Engineer: The target is an energy transducer TonB family protein from Hymenobacter: MQCLPSFAGGQEALDELLRKKIKRPSGPRQRGTVQVSFVVLTTGGVSNVHIKPGNGLAPAYDAAMISAINSLPAAFQPGGCNGNARAMEITIPYTFR

The starting design is a 66-residue minibinder: MSFNEAFARADRELERRRAEGDRNPSVSFTATDENGKRYRLDFYLRPEIDANGDYVIVMPPPIPLN

Co-folded model of the target and the binder:
């Protein structure tokens, strides 16, 4: 039984899509991990995409990540058990190498 | 318990506490992934309701245990 939100095709599909959508910002190259928080809606879409204090890398990198998450298709399986959908905020990491 | 079982319990308990007047309920459980690795899972409600009058559950990243 799957109760936690999941992306269609699983984490591997999500990672692949993010690699395609995220563009490296211009300016000084930075490496590090950004933690992005957002709500998976009962529709399978996302909302309230934000980076909590301390979870970012740099303003341009943070903005690129937020833009990429906002551009995802509404392809999440919503959270919830036994057919009862529930909106849920999750946090995912992305590493700029 | 599994991550899915932990979420199911959290959903029920948070809803119950909210109905009892707790404005910011939270719960934590120890859960085990498919490989037997243990984590602490924390769940809480956001203080604001969504546009449909329903609440949002927040699960921060799981915390690994030994």
């Amino acid at each position: 039984m799957q109760c936690l939100p999941s992306f269609a095709g699983g984490q591997e599909a999500l990672d692949e899509l993010l690699r395609k959508k995220i563009k490296r910002p211009s300016g000084p190259r930075q490496r590090g991990t950004v933690q992005v928080s957002f709500v998976v809606l009962t529709t399978g879409g996302v909302s309230n995409v934000h980076i909590k204090p301390g979870n970012g890398l740099a303003p341009a990198y943070d903005a690129a990540m937020i833009s990429a998450i906002n551009s995802l298709p509404a392809a999440f399986q919503p959270g919830g058990c036994n057919g009862n959908a529930r909106a849920m905020e999750i946090t995912i990491p992305y590493t700029f190498r | 318990m599994s991550f899915n079982e932990a979420f199911a319990r959290a959903d029920r308990e948070l809803e119950r506490r909210r109905a009892e007047g707790d404005r910011n309920p939270s719960v934590s459980f120890t859960a085990t992934d498919e490989n037997g690795k243990r984590y602490r899972l924390d769940f809480y409600l956001r203080p604001e309701i969504d546009a449909n009058g329903d609440y949002v559950i927040v699960m921060p990243p799981p915390i690994p245990l030994n």

How does it sit?

Analyst: All structures and binding effects here are computed by a model, with nothing measured. The binder's first helix lies against the target's N-terminal residues and its loop around Cys81 and Arg86. A binder loop, from Tyr55 to Pro61, runs along target residues Arg86 to Thr91, pairing backbone to backbone with Ala87 and Glu89.

Engineer: What does p.Asp54Glu do in the binder?

Analyst: The modelled interaction stays about the same. In this loop, Asp only grazes the target's Arg86, and the longer Glu only grazes its Thr42. The starting design remains the working design.

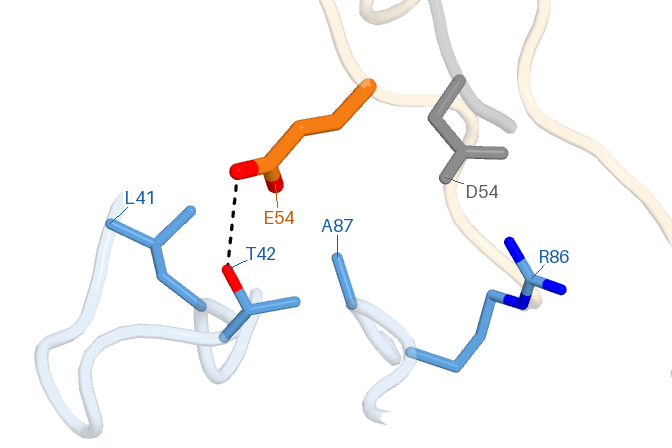
The p.Asp54Glu site near target Leu41, Thr42, Arg86 and Ala87, with the old side chain gray, the new one orange and target residues blue. Dashes in these pictures mark polar contacts in a single prediction; the text counts only contacts that most of the models share.

Engineer: And next door, p.Tyr55Lys?

Analyst: The prediction hardly moves, so Tyr stays. It hydrogen-bonds to and packs against the target's Arg86, whereas Lys merely brushes Arg86 and Ala87.

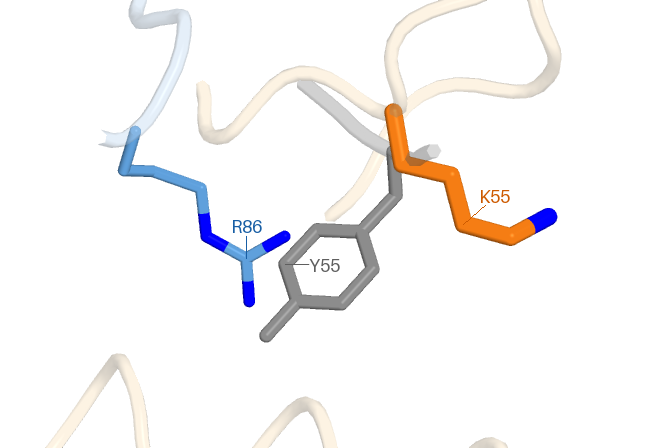
The p.Tyr55Lys mutation with target Arg86.

Engineer: What about p.Asn4His, in the first helix?

Analyst: That weakens the modelled interaction. Asn4 hydrogen-bonds to the backbone of target Met1 and Cys3 and rests against Gln2 and Cys3. The mutant has no reliable pose, but a ring may be unable to reproduce the amide's bonding geometry.

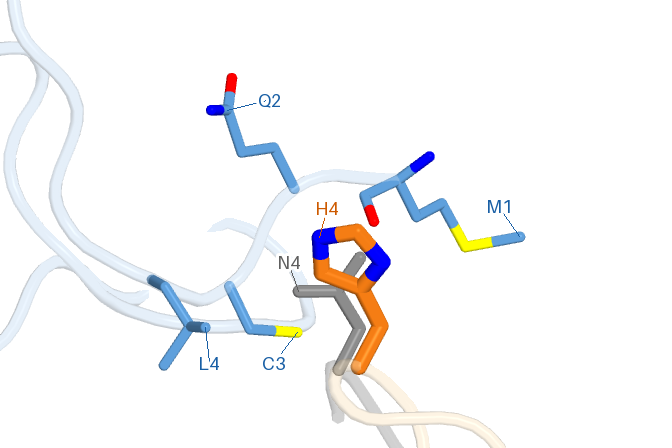
The p.Asn4His mutation with target Met1, Gln2, Cys3 and Leu4.

Engineer: How does p.Tyr55Gln compare?

Analyst: It is level with the working design in predicted strength, and is not kept. Like Lys, Gln only skims target Arg86 and Ala87, suggesting that the tyrosine ring's contacts are dispensable.

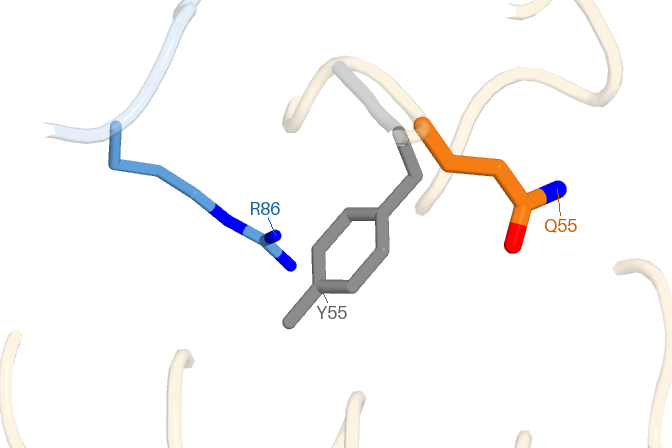
The p.Tyr55Gln mutation with target Arg86.

Engineer: And p.Asn4Ala?

Analyst: The modelled interaction gets weaker, and the binder's placement is uncertain. Ala has no side-chain group to bond with the target's backbone, so bulk alone is unlikely to explain the losses at this position.

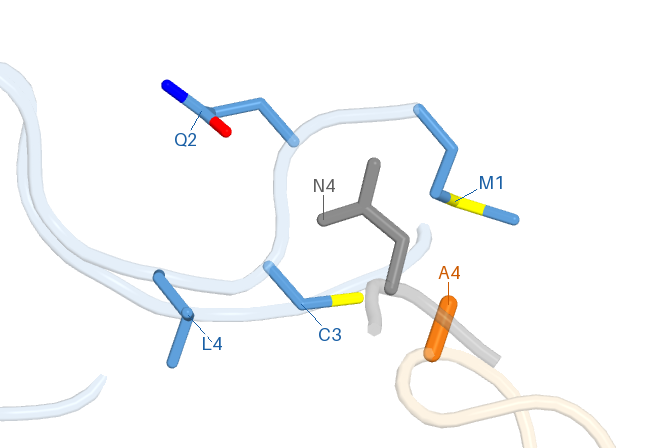
The p.Asn4Ala mutation with target Met1, Gln2, Cys3 and Leu4.

Engineer: What happens with p.Met59Arg?

Analyst: Predicted binding weakens. Met59, in the binder's pairing loop, lies against target Leu4 and Met88 while its backbone bonds to Glu89. The model cannot settle on a pose with Arg, plausibly because a charge suits that greasy patch poorly.

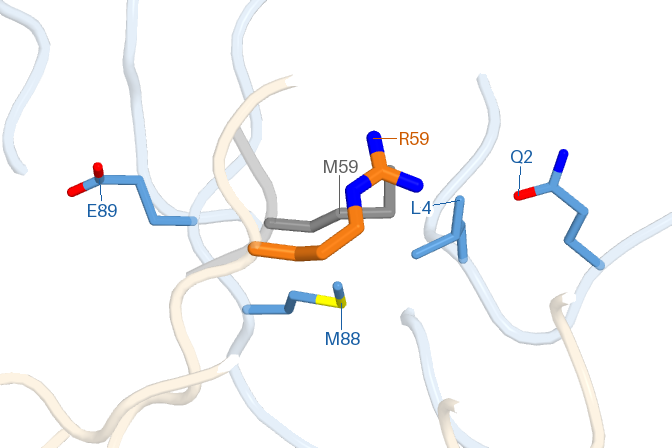
The p.Met59Arg mutation with target Gln2, Leu4, Met88 and Glu89.

Engineer: What about p.Ala8Glu/p.Met59Phe?

Analyst: The modelled interaction gets stronger, and this becomes the working design. On the helix, Glu8 packs against target Cys81, which Ala scarcely reached. Phe59 retains methionine's contacts, and the binder's Ile57 now also touches target Met88. Fuller packing may be the reason, but neither mutation can be credited separately.

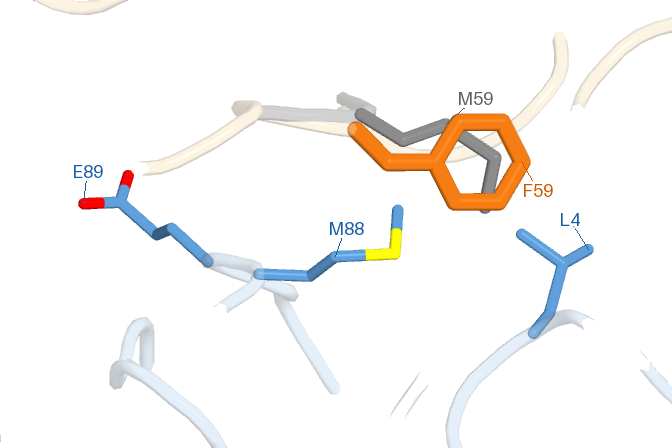
The p.Met59Phe mutation with target Leu4, Met88 and Glu89.

Engineer: And p.Arg9Leu/p.Arg12Glu/p.Asn52Asp/p.Asn66Asp?

Analyst: Together they strengthen the modelled interaction, and all are carried forward. Positions 9 and 12 are helical, 52 and 66 are in loops, and none has a lasting target contact before or after. The binder becomes more negative, but the contacts offer no explanation.

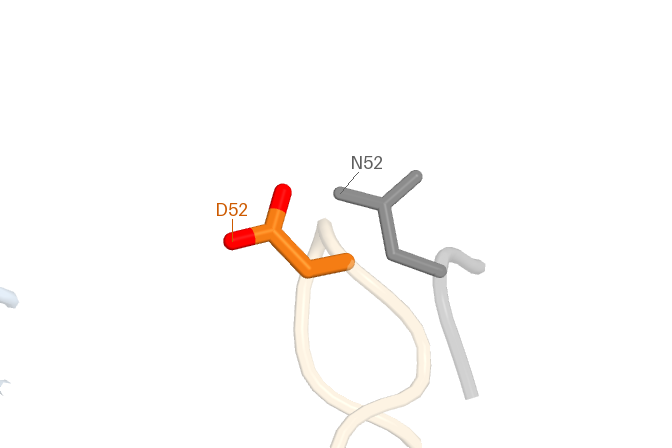
The p.Asn52Asp site, with the old binder laid onto the new pose and no target residue close enough to draw.

Engineer: What does p.Glu8Tyr do?

Analyst: The modelled interaction is weaker, so Glu stays. Tyr still packs on target Cys81, and the binder's Asn4 even gains a hydrogen bond to the backbone of target Leu4. These contacts do not account for the loss.

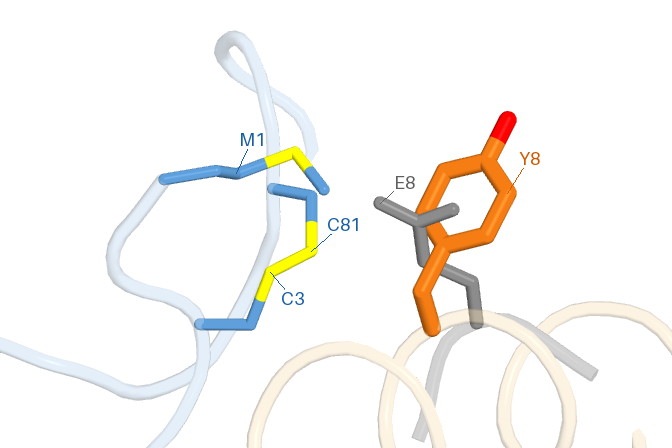
The p.Glu8Tyr mutation with target Met1, Cys3 and Cys81.

Engineer: How about p.Phe7Tyr/p.Glu8Arg/p.Val56Ala/p.Pro61Asp?

Analyst: Predicted binding is far weaker, with no trustworthy pose. In the working design, Phe7 nestles among target Cys3, Leu4, Gly80, Cys81 and Met88, and Glu8 touches Cys81. Val56 meets target Val39, Ala87 and Met88, and Pro61 meets Thr91. Added polarity and lost packing could both hurt, but no single mutation can be blamed.

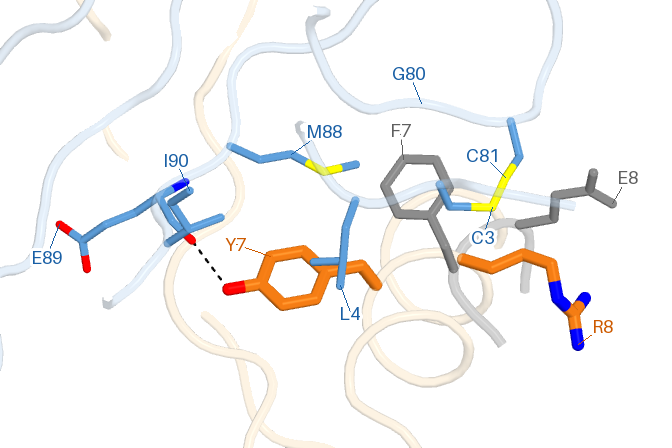
The p.Phe7Tyr/p.Glu8Arg mutations with target Cys3, Leu4, Gly80, Cys81, Met88, Glu89 and Ile90.

Engineer: And p.Ile49Pro?

Analyst: This gives a stronger modelled interaction and joins the working design. Neither residue holds a contact with the target, though the binder's Tyr55 trades its packing on target Arg86 for a backbone hydrogen bond. Proline may stiffen the loop leading into the paired segment.

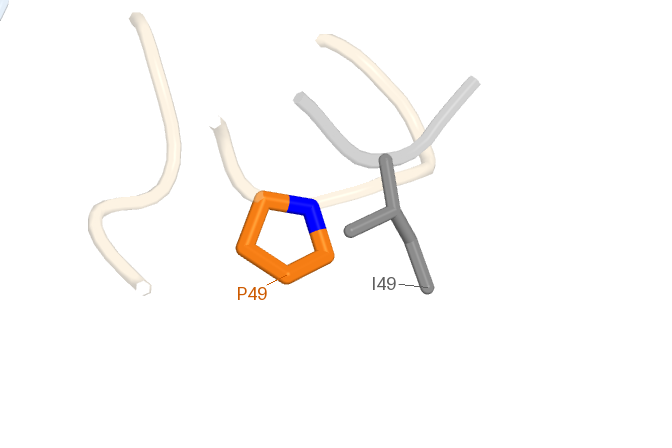
The p.Ile49Pro site, with the old binder laid onto the new pose and no target residue near enough to show.

Engineer: What about p.Tyr44Gln, in the binder's second strand?

Analyst: The modelled interaction strengthens, and Gln is kept. Tyr only brushes target Lys52 and Gln makes no persistent contact, so the cause is unclear.

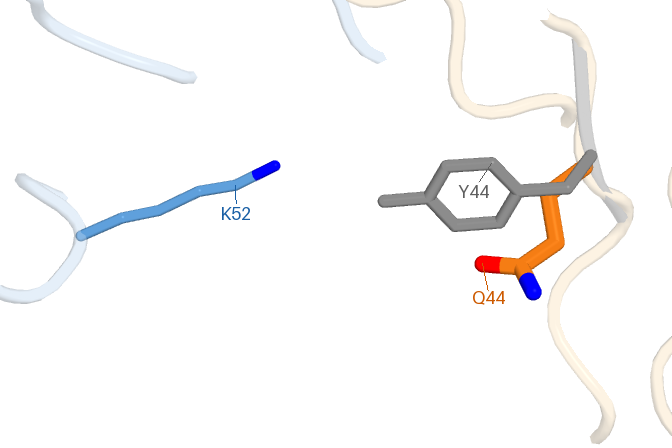
The p.Tyr44Gln mutation with target Lys52.

Engineer: And p.Ile57Pro?

Analyst: The modelled interaction becomes much weaker. Ile57 packs against target Arg86 and Met88, and its backbone pairs with Ala87 and Glu89. The mutant cannot be placed with confidence. Proline lacks a backbone NH, so it probably breaks that pairing.

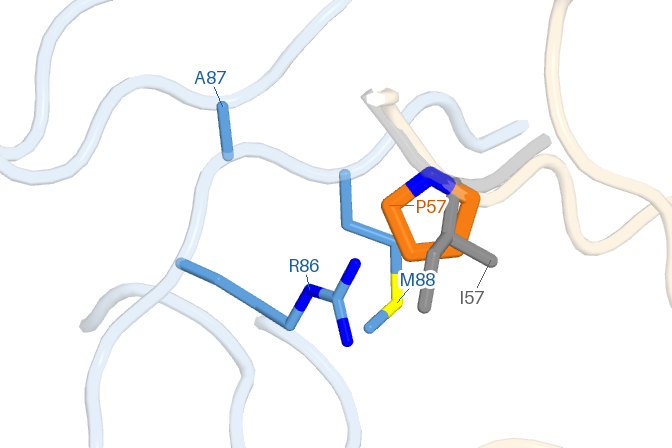
The p.Ile57Pro mutation with target Arg86, Ala87 and Met88.

Engineer: What does p.Phe59Tyr do?

Analyst: It leaves the modelled interaction essentially unchanged, and Phe stays. Tyr makes the same contacts with target Leu4, Met88 and Glu89. The patch seems to tolerate a hydroxyl on a largely nonpolar side chain.

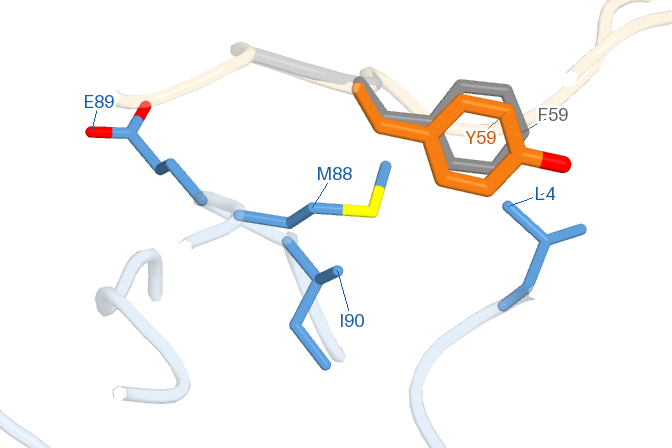
The p.Phe59Tyr mutation with target Leu4, Met88, Glu89 and Ile90.

Engineer: And p.Phe3Met, near the start of the helix?

Analyst: Predicted binding drops. Phe3 rests on target Leu4, while Met finds no stable contact, despite a salt bridge gained between binder Glu15 and target Arg86. The rigid ring may cover Leu4 better than a flexible chain.

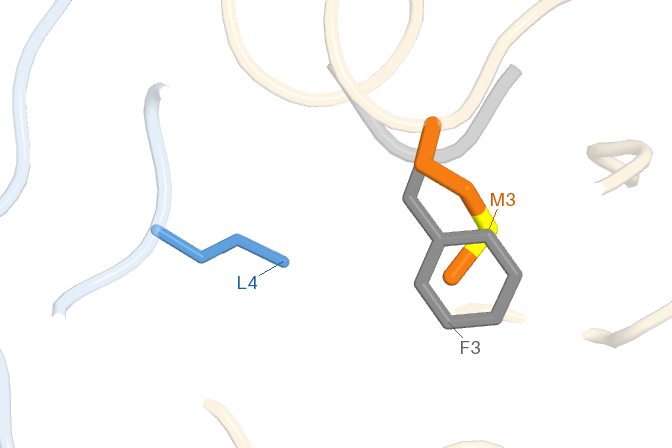
The p.Phe3Met mutation with target Leu4.

Engineer: How does p.Asn4Phe fare?

Analyst: The modelled interaction is far weaker. Phe packs against target Cys3, Cys81 and Asn82 but forfeits the hydrogen bonds to the backbone of Met1 and Cys3. Binder Glu8 gains a bond to Asn82, yet Phe3 leaves target Leu4 and Phe7 leaves Gly80 and Arg86, suggesting that the helix shifts.

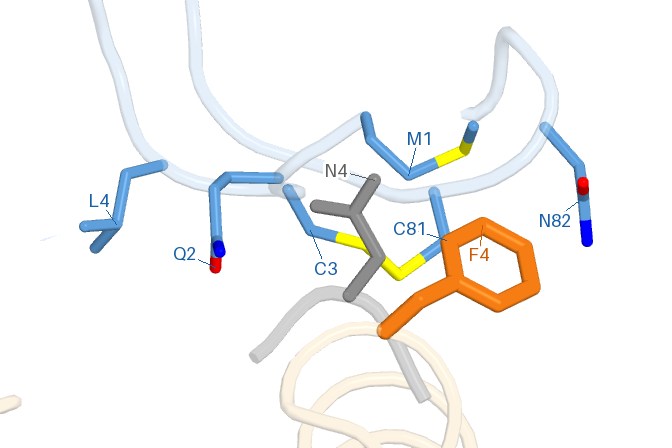
The p.Asn4Phe mutation with target Met1, Gln2, Cys3, Leu4, Cys81 and Asn82.

Engineer: And p.Asn4Trp?

Analyst: It also weakens the modelled interaction greatly. Trp packs on target Met1 and Cys3 and bonds to Met1's backbone, but loses the bond to Cys3. Binder Glu8 again reaches Asn82, while Phe3 loses target Leu4 and Phe7 loses Arg86. Taken with His, Ala and Phe, this suggests that the site needs asparagine's compact shape and bonding pattern together.

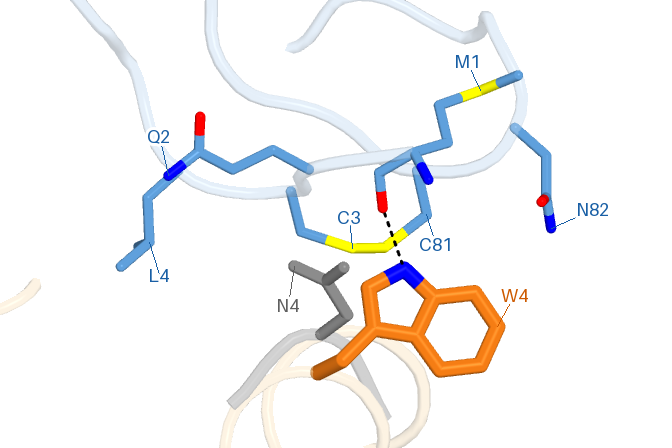
The p.Asn4Trp mutation with target Met1, Gln2, Cys3, Leu4, Cys81 and Asn82.

Engineer: What about p.Asp11Leu/p.Phe43Leu/p.Ile57Val/p.Phe59Tyr?

Analyst: Predicted binding falls sharply. Helix residue 11 loses its salt bridge to target Arg86, and binder Phe3 and Phe7 shed packing, although Glu8 bonds to target Asn82 and Glu15 bridges to Arg86. Val57 and Tyr59 preserve the earlier contacts, and strand position 43 stays off the target. Tyr59 alone is neutral, so the lost Asp is a suspect, but this mutant cannot isolate it.

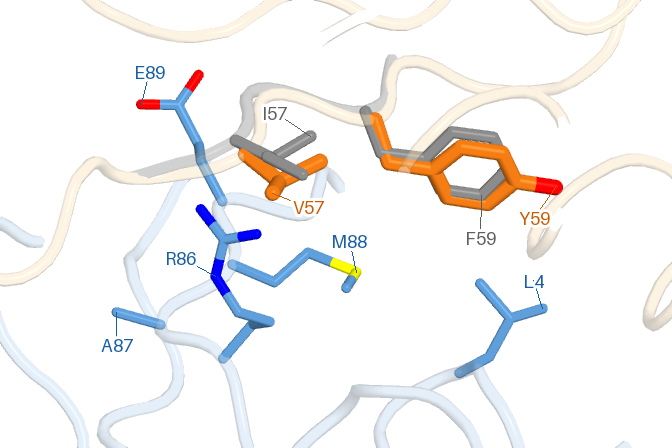
The p.Ile57Val/p.Phe59Tyr mutations with target Leu4, Arg86, Ala87, Met88 and Glu89.

Engineer: And p.Asp11Tyr?

Analyst: A much weaker modelled interaction results. Tyr packs against target Arg86 but cannot pair with its charge. Binder Phe3 also loses target Leu4, Asn4 its bond to Met1, and Phe7 its contact with Gly80. The salt bridge probably helps seat the whole helix.

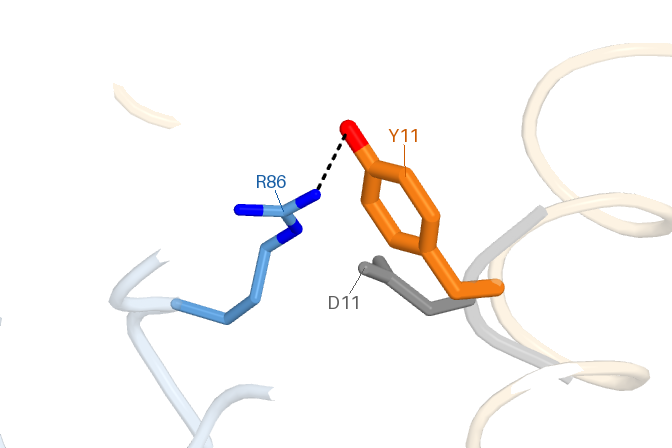
The p.Asp11Tyr mutation with target Arg86.

Engineer: Which design is best overall?

Analyst: The one carrying p.Ala8Glu/p.Arg9Leu/p.Arg12Glu/p.Tyr44Gln/p.Ile49Pro/p.Asn52Asp/p.Met59Phe/p.Asn66Asp. Its modelled interaction is far stronger than the starting design's, and its interface is predicted with confidence.

Its sequence is: MSFNEAFELADEELERRRAEGDRNPSVSFTATDENGKRYRLDFQLRPEPDADGDYVIVFPPPIPLD

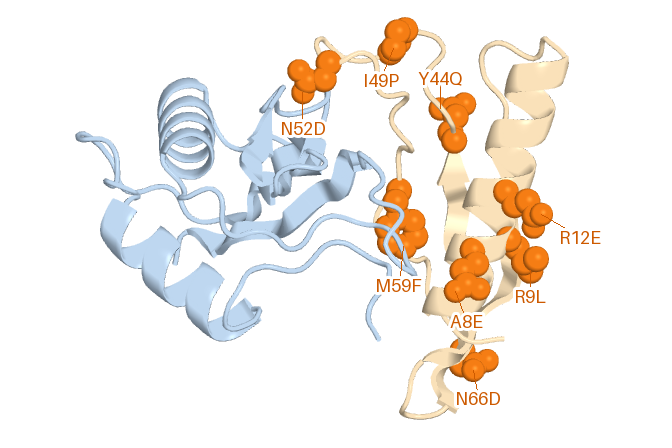
The final complex, with the target pale blue, the binder pale orange and side chains that differ from the start as orange spheres.

Engineer: So what does this target want from a binder?

Analyst: The predictions favor a helix held by Asn4 against the target's N-terminal backbone and by Asp11 against its Arg86. Around the target's Leu4 and Met88, they favor largely nonpolar side chains: Phe at binder positions 3 and 7, and Phe or Tyr at 59. Beside that, the backbone of binder residues 57 and 59 should pair with target Ala87 and Glu89, flanked by packing from Val56, Val58 and Pro61. The best design also sets Glu8 against target Cys81 and bridges Arg46 to target Glu89.

They disfavor replacing Asn4, removing the charge at 11, and placing Met at 3, Tyr at 8, Pro at 57 or Arg at 59. Positions 54 and 55 appear tolerant, and residues off the interface still deserve attention, as the predicted gains from Gln44 and Pro49 show.